# Residue Replacements in a Minibinder Against an AAA-Type ATPase Core Domain

The target is the ATPase AAA-type core domain-containing protein from *Fundidesulfovibrio magnetotacticus*, possibly one domain of it. All structures and all effects on binding described here are computed predictions; none has been measured.

Target sequence: MHLHPSAQVHVVETLAYLLKMNHKVVITTHSPFILYVINNLIQAHIAYDGNPPEGEFSINPDHVAAYCMGADEPDIVDKDTKLLKLDEIDNVLDAIGREFYDLMNRDIRKHG

Starting binder sequence: SDPKAPPVVPMTEEEREAIIKFMKKRGFEVVRVDPSPDSPSVEFVLELDGERLKIYASKLPKGAPKDVPLIVQLIFEN

## Strand 3 and helix 1

The first step combines E51L + K54E + Q73N. In the binder's strand 3, E51 rests on the target's L3, while K54 only comes near I27. In strand 4, Q73 pairs through its backbone with target I27 and T29, and its side chain hydrogen-bonds to T28. It is through these three replacements that the binder is modified, and its predicted affinity for the target rises. L51 now lies against target F33 and I34, E54 pairs with T28 through its backbone, and N73 keeps its backbone pairing but loses the side-chain bond. A leucine probably suits the hydrophobic F33 and I34 better than a charged glutamate would, though the three contributions cannot be separated. All three are carried forward.

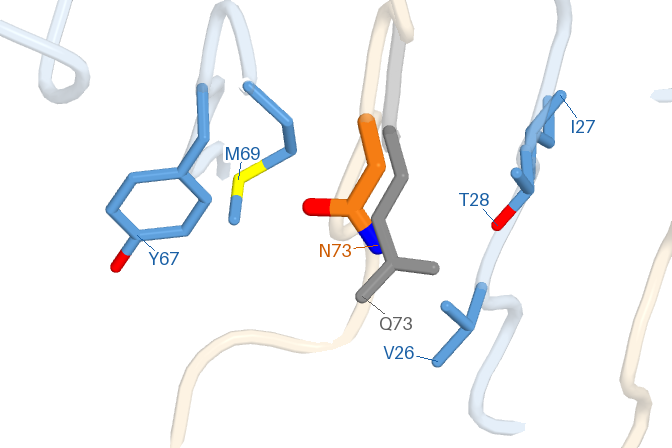
Close-up of Q73N, with the old side chain in gray, the new one in orange and target residues V26, I27, T28, Y67 and M69 in blue. Each close-up shows one of several predicted models, with close polar atoms joined by dashes; only those that persist from model to model count as bonds in the text.

The next step, R26N + D67S, turns to helix 1 and the loop before strand 4. R26 forms a salt bridge with target E13 and lies against H10; D67 has no steady contact with the target. Predicted binding after R26N + D67S is better than that of the parent sequence, and both replacements are kept. N26 gives up the salt bridge, but its side chain hydrogen-bonds to H10 and T14, while S67 only approaches D62 and H63. The new hydrogen bonds may more than repay the lost charge pair, although D67S could also contribute.

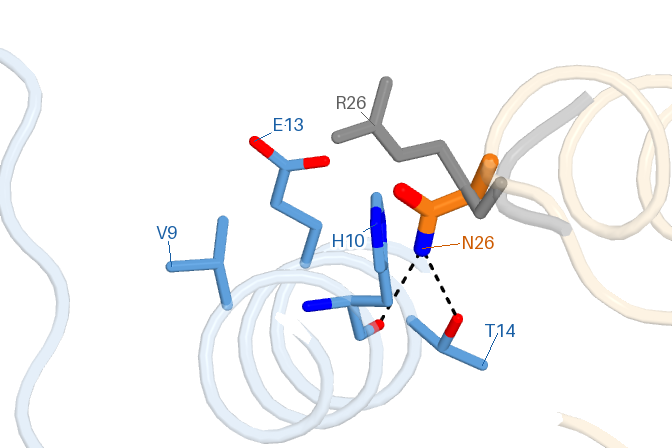
Close-up of R26N beside target residues V9, H10, E13 and T14.

## Strand 4 and its neighbouring loops

E54R + I75N follows. E54 pairs with target T28 through its backbone and touches it; I75, in strand 4, lies against T28, H30 and M69, with backbone bonds to T29 and H30. Swap in this pair and the binder ends up, by prediction, far weaker, so the parent sequence is unchanged. R54 loses its backbone pairing. N75 keeps the bond to T29 and the contact with M69, but leaves T28 and H30. A polar asparagine is likely a poor stand-in for isoleucine here, though E54R may share the blame.

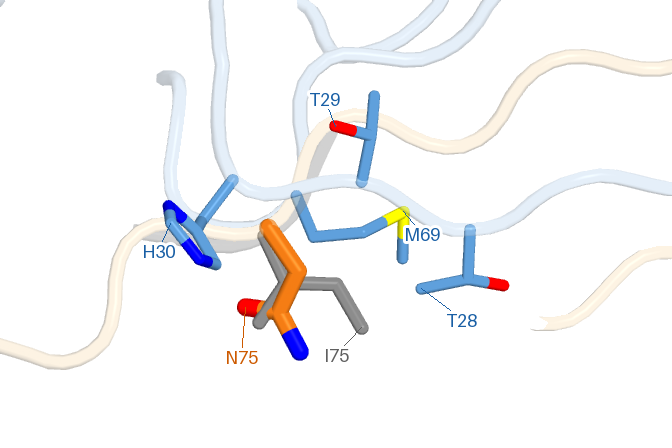
Close-up of I75N beside target residues T28, T29, H30 and M69.

Position 75 returns in F28N + S67L + I75Q. F28, in the loop after helix 1, covers target H10 and V11; S67 sits loosely near D62 and H63; I75 makes the contacts just described. Judged against the parent sequence, this variant's modelled hold on the target is much looser, and it is set aside. N28 and L67 have no steady contact, and Q75 loses H30 while keeping T28 and M69. The loss of a large aromatic side chain from H10 and V11 plausibly contributes, but the step does not isolate it.

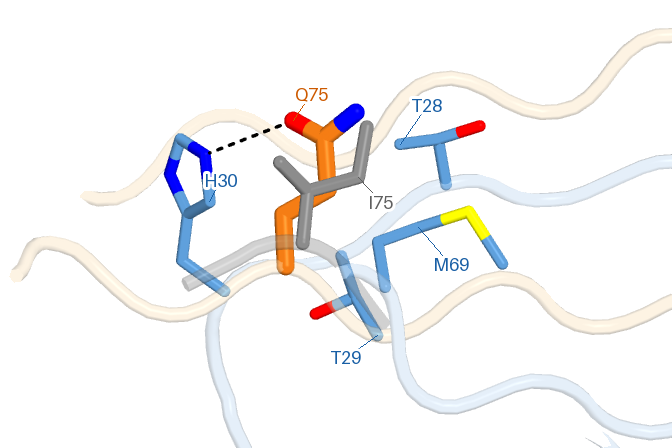
Close-up of I75Q beside target residues T28, T29, H30 and M69.

V68K + F76M changes both ends of the strand 4 region. V68 touches target A65, and F76 lies against C68, V92, L93 and I96. The computed verdict for this pair on the target is a probable wash, and the parent sequence stands. K68 hydrogen-bonds through its side chain to the backbone of D62 and V64, whereas M76 keeps only C68 and V92. A polar gain at one end may offset a hydrophobic loss at the other.

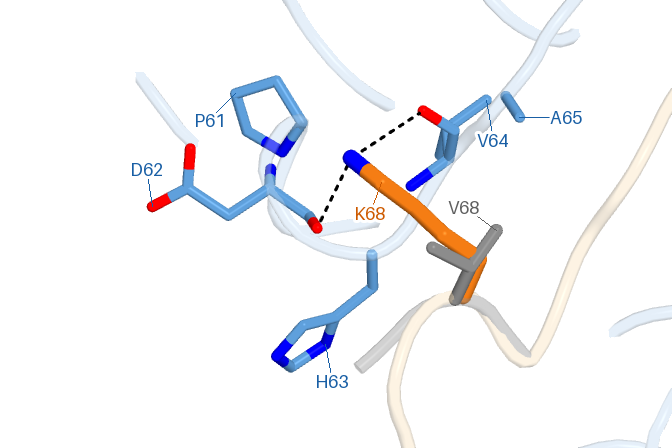
Close-up of V68K beside target residues P61, D62, H63, V64 and A65.

In D49E + L53M + F76Q, D49 begins close to target L3, L53 rests on I34, and F76 has the four contacts named above. It is through these replacements that the binder is modified, and its predicted affinity falls sharply; none is kept. E49 reaches A7, M53 moves to V11, and Q76 retains only C68. N26 also loses part of its bonding to H10. A polar glutamine probably fits poorly beside V92, L93 and I96, though its companions may matter too.

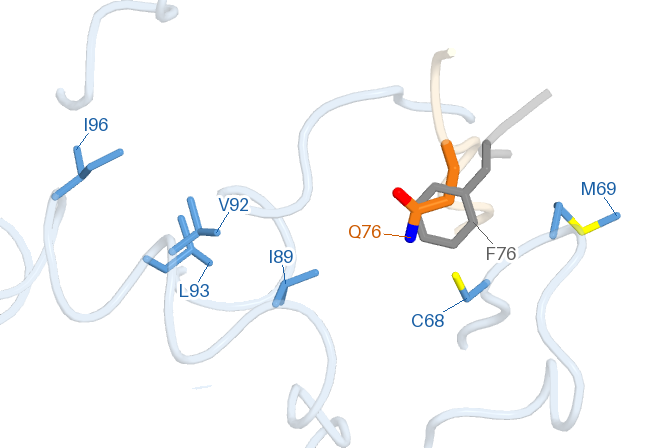
Close-up of F76Q beside target residues C68, M69, I89, V92, L93 and I96.

E54H + I71V touches two positions with backbone pairing: E54 with target T28, and I71 with V25 and I27. The I71 side chain also covers V26 and Y67. Predicted binding after this change is on par with that of the parent sequence, which remains the reference. H54 preserves the T28 contacts, and V71 preserves those of I71 while adding A65. Valine is hydrophobic like isoleucine, which may be why so little changes.

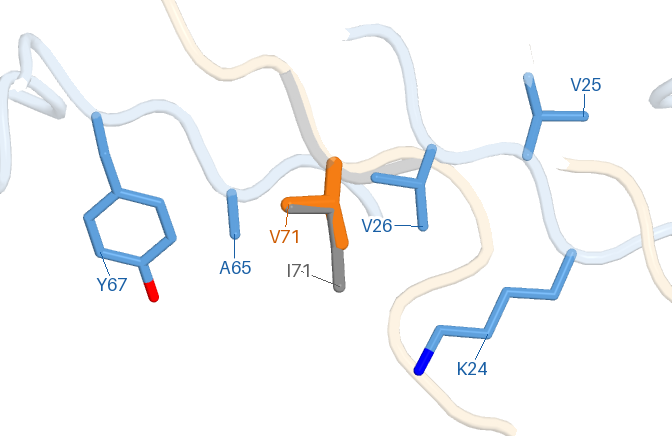
Close-up of I71V beside target residues K24, V25, V26, A65 and Y67.

## Helix 1, position 60 and position 74

N26H + L60F + L74F reaches three separate areas. N26 hydrogen-bonds to target H10 and T14. L60 bonds to N22 through its backbone and covers N22, H23 and K24. L74 is buried among T29, H30, S31, P32, L35, C68 and I89. Swap in these three and the binder is expected to be far weaker, so they are dropped. H26 loses its hydrogen bonds, F60 keeps only K24, and F74 loses just T29. The missing hydrogen bonds at 26 and 60 are the likeliest visible cause, but no single replacement can be singled out.

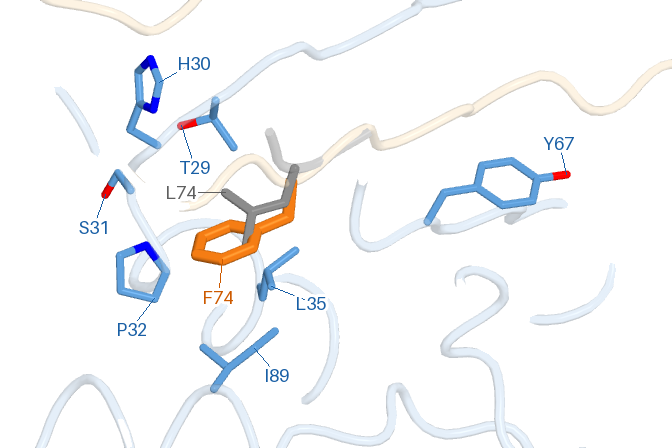
Close-up of L74F beside target residues T29, H30, S31, P32, L35, Y67 and I89.

Y56Q + A57W alters adjacent residues in strand 3. Y56 pairs with target V26 through its backbone, and the small A57 sits against H23. Judged against the parent sequence, the variant's predicted hold is much looser, and the parent is retained. Q56 keeps its pairing, while W57 adds contact with L18 and a hydrogen bond to H23. Local contact therefore grows as predicted binding drops. The much larger tryptophan may disturb its surroundings, since N26 loses hydrogen bonds to H10, but the contacts do not settle the matter.

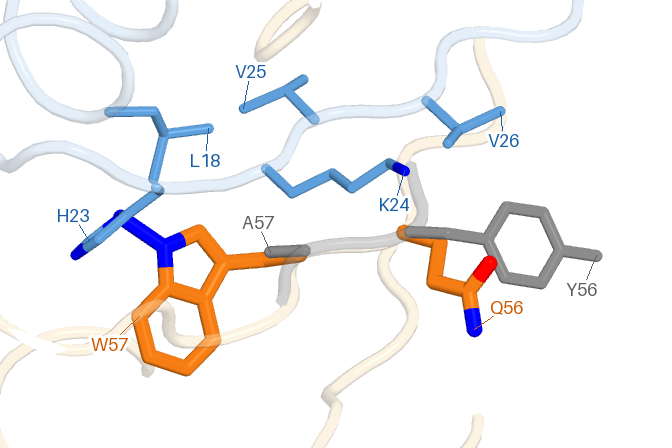
Close-up of Y56Q and A57W beside target residues L18, H23, K24, V25 and V26.

L60R + V72F again involves L60, with its backbone bonds to target N22 and its contacts with N22, H23 and K24. V72, in strand 4, lies against L35 and I38 and pairs with A65 and Y67 through its backbone. On the target, the pair is a probable and large impairment by computation, and it is rejected. R60 keeps only K24. F72 retains its pairing and gains contact with I27, I34, V64 and A66. The lost bonds to N22 may outweigh those gains, although the effect of F72 itself remains unknown.

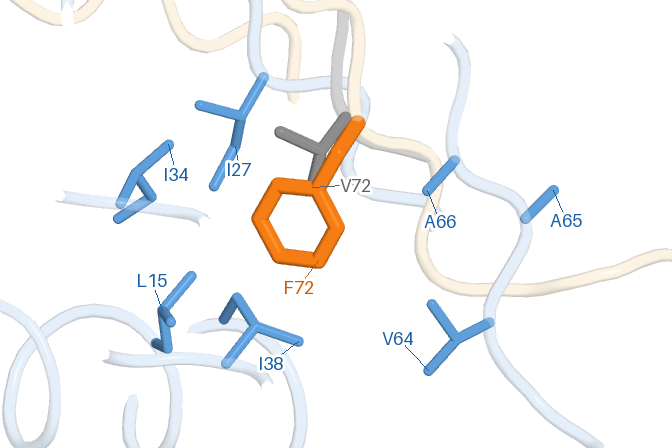
Close-up of V72F beside target residues L15, I27, I34, I38, V64, A65 and A66.

I19L + L74I exchanges one branched hydrophobic shape for another in both places. I19, in helix 1, touches target Y17 and L18; L74 occupies its broad pocket. It is through this pair that the binder is modified, and its predicted affinity falls plainly, though not drastically. The parent sequence stays. L19 keeps Y17 only. I74 retains its backbone pairing with Y67 and M69, but its side chain meets only L35. Isoleucine's different shape probably fills the pocket less well.

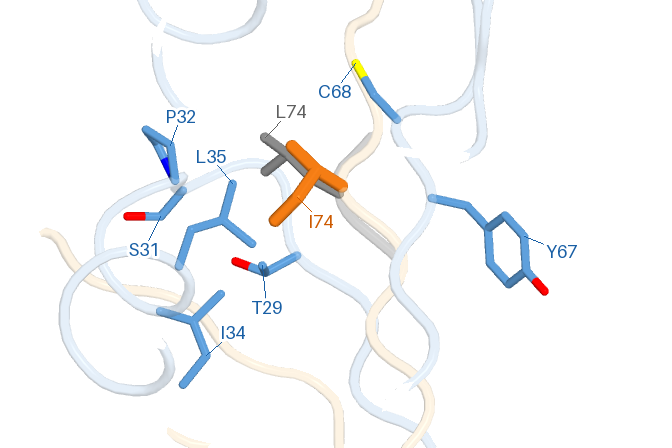
Close-up of L74I, made with I19L, beside target residues T29, S31, P32, I34, L35, Y67 and C68.

K59R + L74I sets the same change at 74 beside a different companion. K59 merely comes near target N22 and H23. Predicted binding is again worse than that of the parent sequence, and neither replacement is kept. R59 sits much as K59 does, while I74 once more holds only L35 with its side chain. The repeated loss of contact strengthens the inference that leucine's shape matters at 74, without fully isolating it.

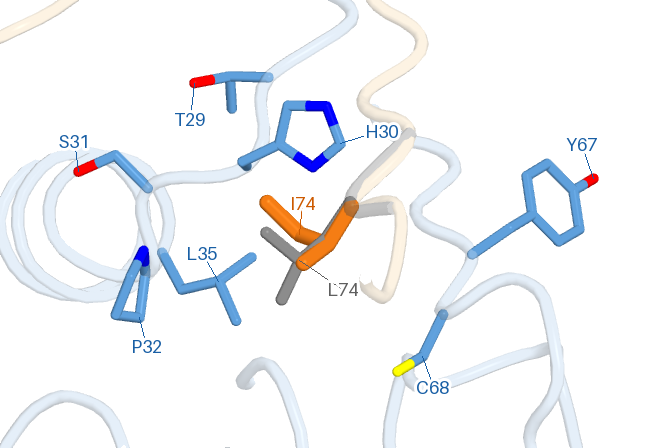
Close-up of L74I, made with K59R, beside target residues T29, H30, S31, P32, L35, Y67 and C68.

F28M + L48I + N73I spans both faces of the binder. F28 covers target H10 and V11, L48 touches A7 and H10, and N73 pairs with I27 and T29 through its backbone. Swap in the trio and the binder ends up, by prediction, much weaker; the parent sequence continues. M28 keeps both contacts, I48 loses H10, and I73 keeps its pairing and adds M69. These local changes look too small to explain the drop, though N26 also loses its hydrogen bonds to H10.

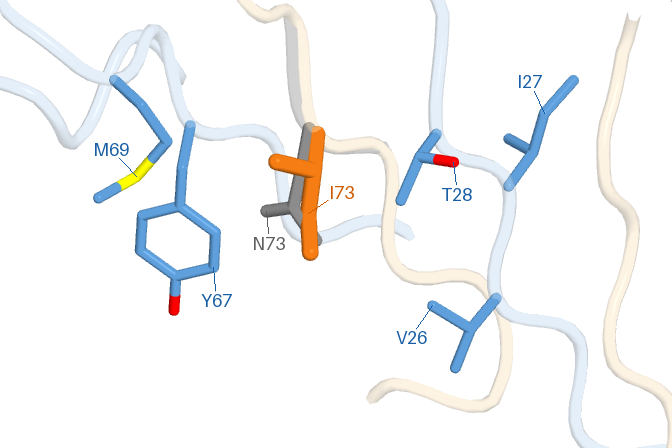
Close-up of N73I beside target residues V26, I27, T28, Y67 and M69.

## Strands 3 and 4 together

R52P + V72Y + E77S begins from R52's backbone bond to target T29, V72's contacts with L35 and I38, and E77's loose approach to H30. Judged against the parent sequence, the variant's modelled hold is far looser, so it is discarded. The model gives no dependable placement, and new contacts cannot be read. Proline commonly disrupts strands, which makes R52P a plausible contributor, but the other two are not excluded.

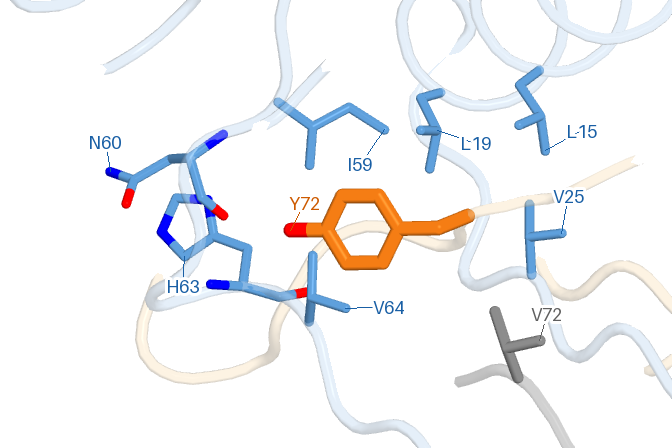
V72Y, with the variant laid onto the earlier design's pose, near target residues L15, L19, V25, I59, N60, H63 and V64.

L53N + V72I pairs a polar replacement with a conservative one. L53 touches target I34, and V72 has the contacts given above. For this pair on the target, the computed result is a probable impairment of moderate size, and the parent sequence stays. N53 hydrogen-bonds to T29. I72 keeps its backbone pairing and I38, gains I27 and A66, and loses L35. Exchanging leucine's hydrophobic contact for a polar one may cost binding, but I72 could contribute as well.

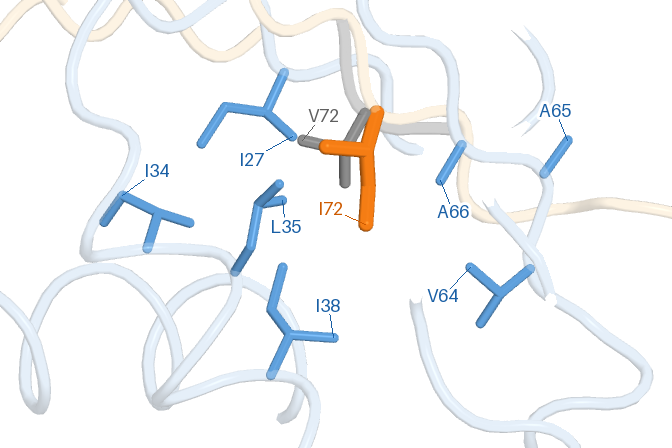
Close-up of V72I beside target residues I27, I34, L35, I38, V64, A65 and A66.

K66A + F76L trims two side chains. K66 hydrogen-bonds to target N22 through its side chain and to H63 through its backbone; F76 lies against C68, V92, L93 and I96. It is through K66A + F76L that the binder is modified, and its predicted affinity rises. Both enter the parent sequence. A66 has no steady target contact, and L76 keeps only C68 and V92. Leucine preserves the hydrophobic character of position 76, but the contacts do not explain why fewer of them should bind better.

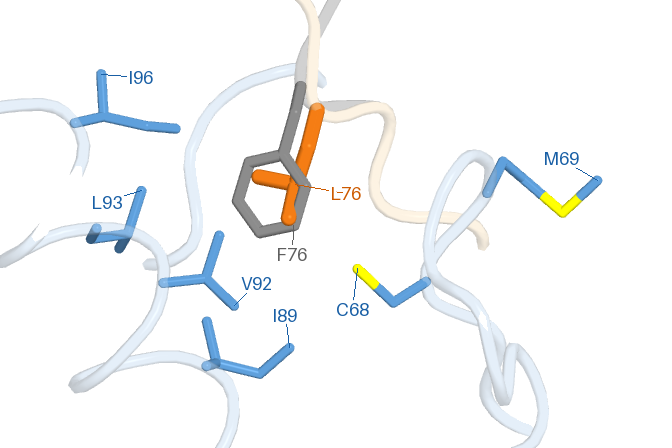
Close-up of F76L beside target residues C68, M69, I89, V92, L93 and I96.

V68L + V72Y + I75F enlarges three side chains along the strand 4 region. V68 touches target V64 and A65; V72 pairs with A65 and Y67 through its backbone; I75 lies against T28, H30 and M69. Predicted binding is far worse than that of the parent sequence, which is retained. No trustworthy placement emerges, so the new contacts are unknown. Added bulk may crowd this surface, but the culprit cannot be identified.

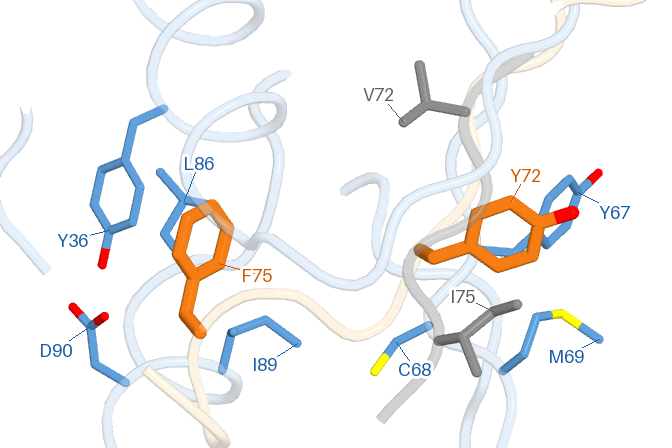
V72Y and I75F, with the variant laid onto the earlier design's pose, near target residues Y36, Y67, C68, M69, L86, I89 and D90.

L74P + I75F alters neighbours in strand 4: L74 in its pocket, with backbone pairing to target Y67 and M69, and I75 with its pairing to T29. Swap in both and the binder is predicted to be far weaker, so neither is kept. P74 loses its pairing and most of its close packing. F75 loses the bond to T29 and shifts towards M69, G70 and I96. Proline's poor fit within a strand is a likely cause, though F75 may add to the damage.

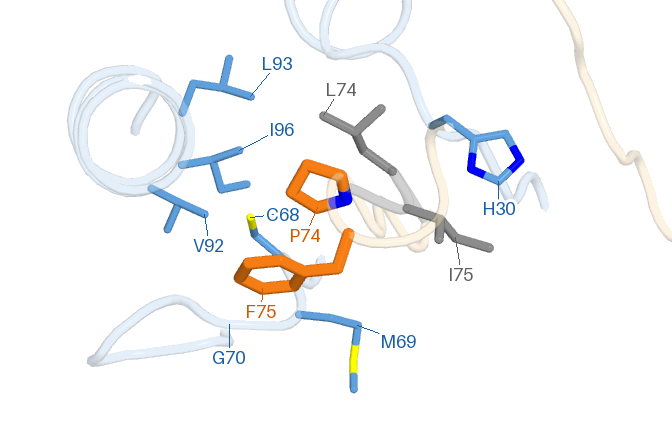
L74P and I75F, with the old binder laid onto the new pose, beside target residues H30, C68, M69, G70, V92, L93 and I96.

R52E + L53F + P69Y starts from R52's backbone bond to target T29, L53's contact with T29, and P69's backbone bond to V25 and contact with H63. Judged against the parent sequence, the variant's predicted hold is much looser, and the parent stands. E52 keeps its bond, F53 moves to F33, and Y69 adds pairing with I27 and contacts with V26 and A65. Those gains do not explain the result; the bulkier side chains may displace neighbours, as L48 leaves H10 and V68 leaves V64.

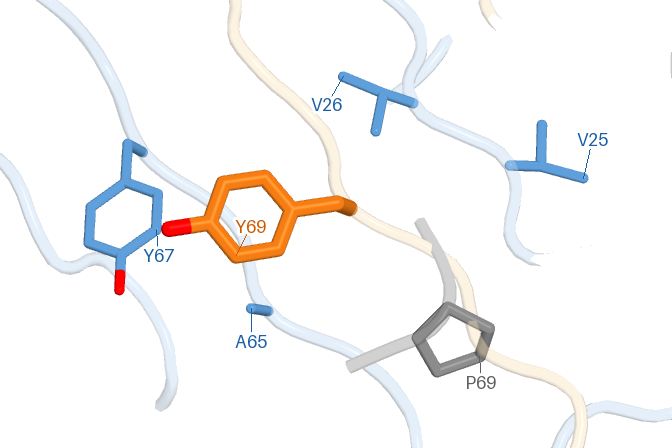
P69Y, with the old binder laid onto the new pose, beside target residues V25, V26, A65 and Y67.

## The resulting design

The overall best is the parent sequence as it stands after K66A + F76L. It differs from the starting binder by R26N, E51L, K54E, K66A, D67S, Q73N and F76L, and is predicted to bind far better.

Final binder sequence: SDPKAPPVVPMTEEEREAIIKFMKKNGFEVVRVDPSPDSPSVEFVLELDGLRLEIYASKLPKGAPASVPLIVNLILEN

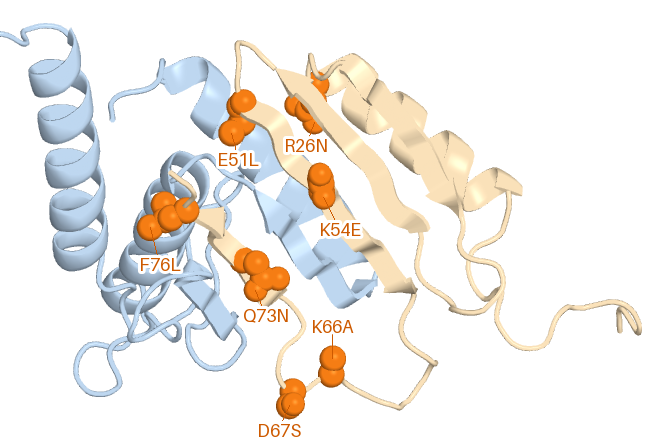
The whole final complex, with the target in pale blue, the binder in pale orange and the side chains that differ from the start as orange spheres.

## What this target favours in a binder

The predictions favour a binder whose strand 4 pairs with the target's strands on both sides, through V25, I27 and T29 and through A65, Y67 and M69. Within that strand, L74 is the clearest anchor. Phenylalanine, isoleucine and proline all accompany losses there, and isoleucine does so with two different partners. I75 is best left as a medium-sized hydrophobic residue, since asparagine, glutamine and phenylalanine all appear in much weaker variants. V72 likewise gains nothing from isoleucine, phenylalanine or tyrosine, while I71 seems to tolerate valine. Position 76 appears to want a hydrophobic side chain: leucine belongs to an improved pair, methionine to a neutral one and glutamine to a poor one.

Elsewhere, the predictions favour N26 for hydrogen bonding to H10, F28 over H10 and V11, L51 against F33, and L60 with its backbone bonds to N22. They advise against proline within the strands, polar side chains in hydrophobic contacts, and added bulk at 57 or 69. Most of these replacements were tested in combination, so only the pattern at 74 approaches an isolated effect. The other preferences remain provisional, and an increase in contacts alone is no guarantee of stronger predicted binding.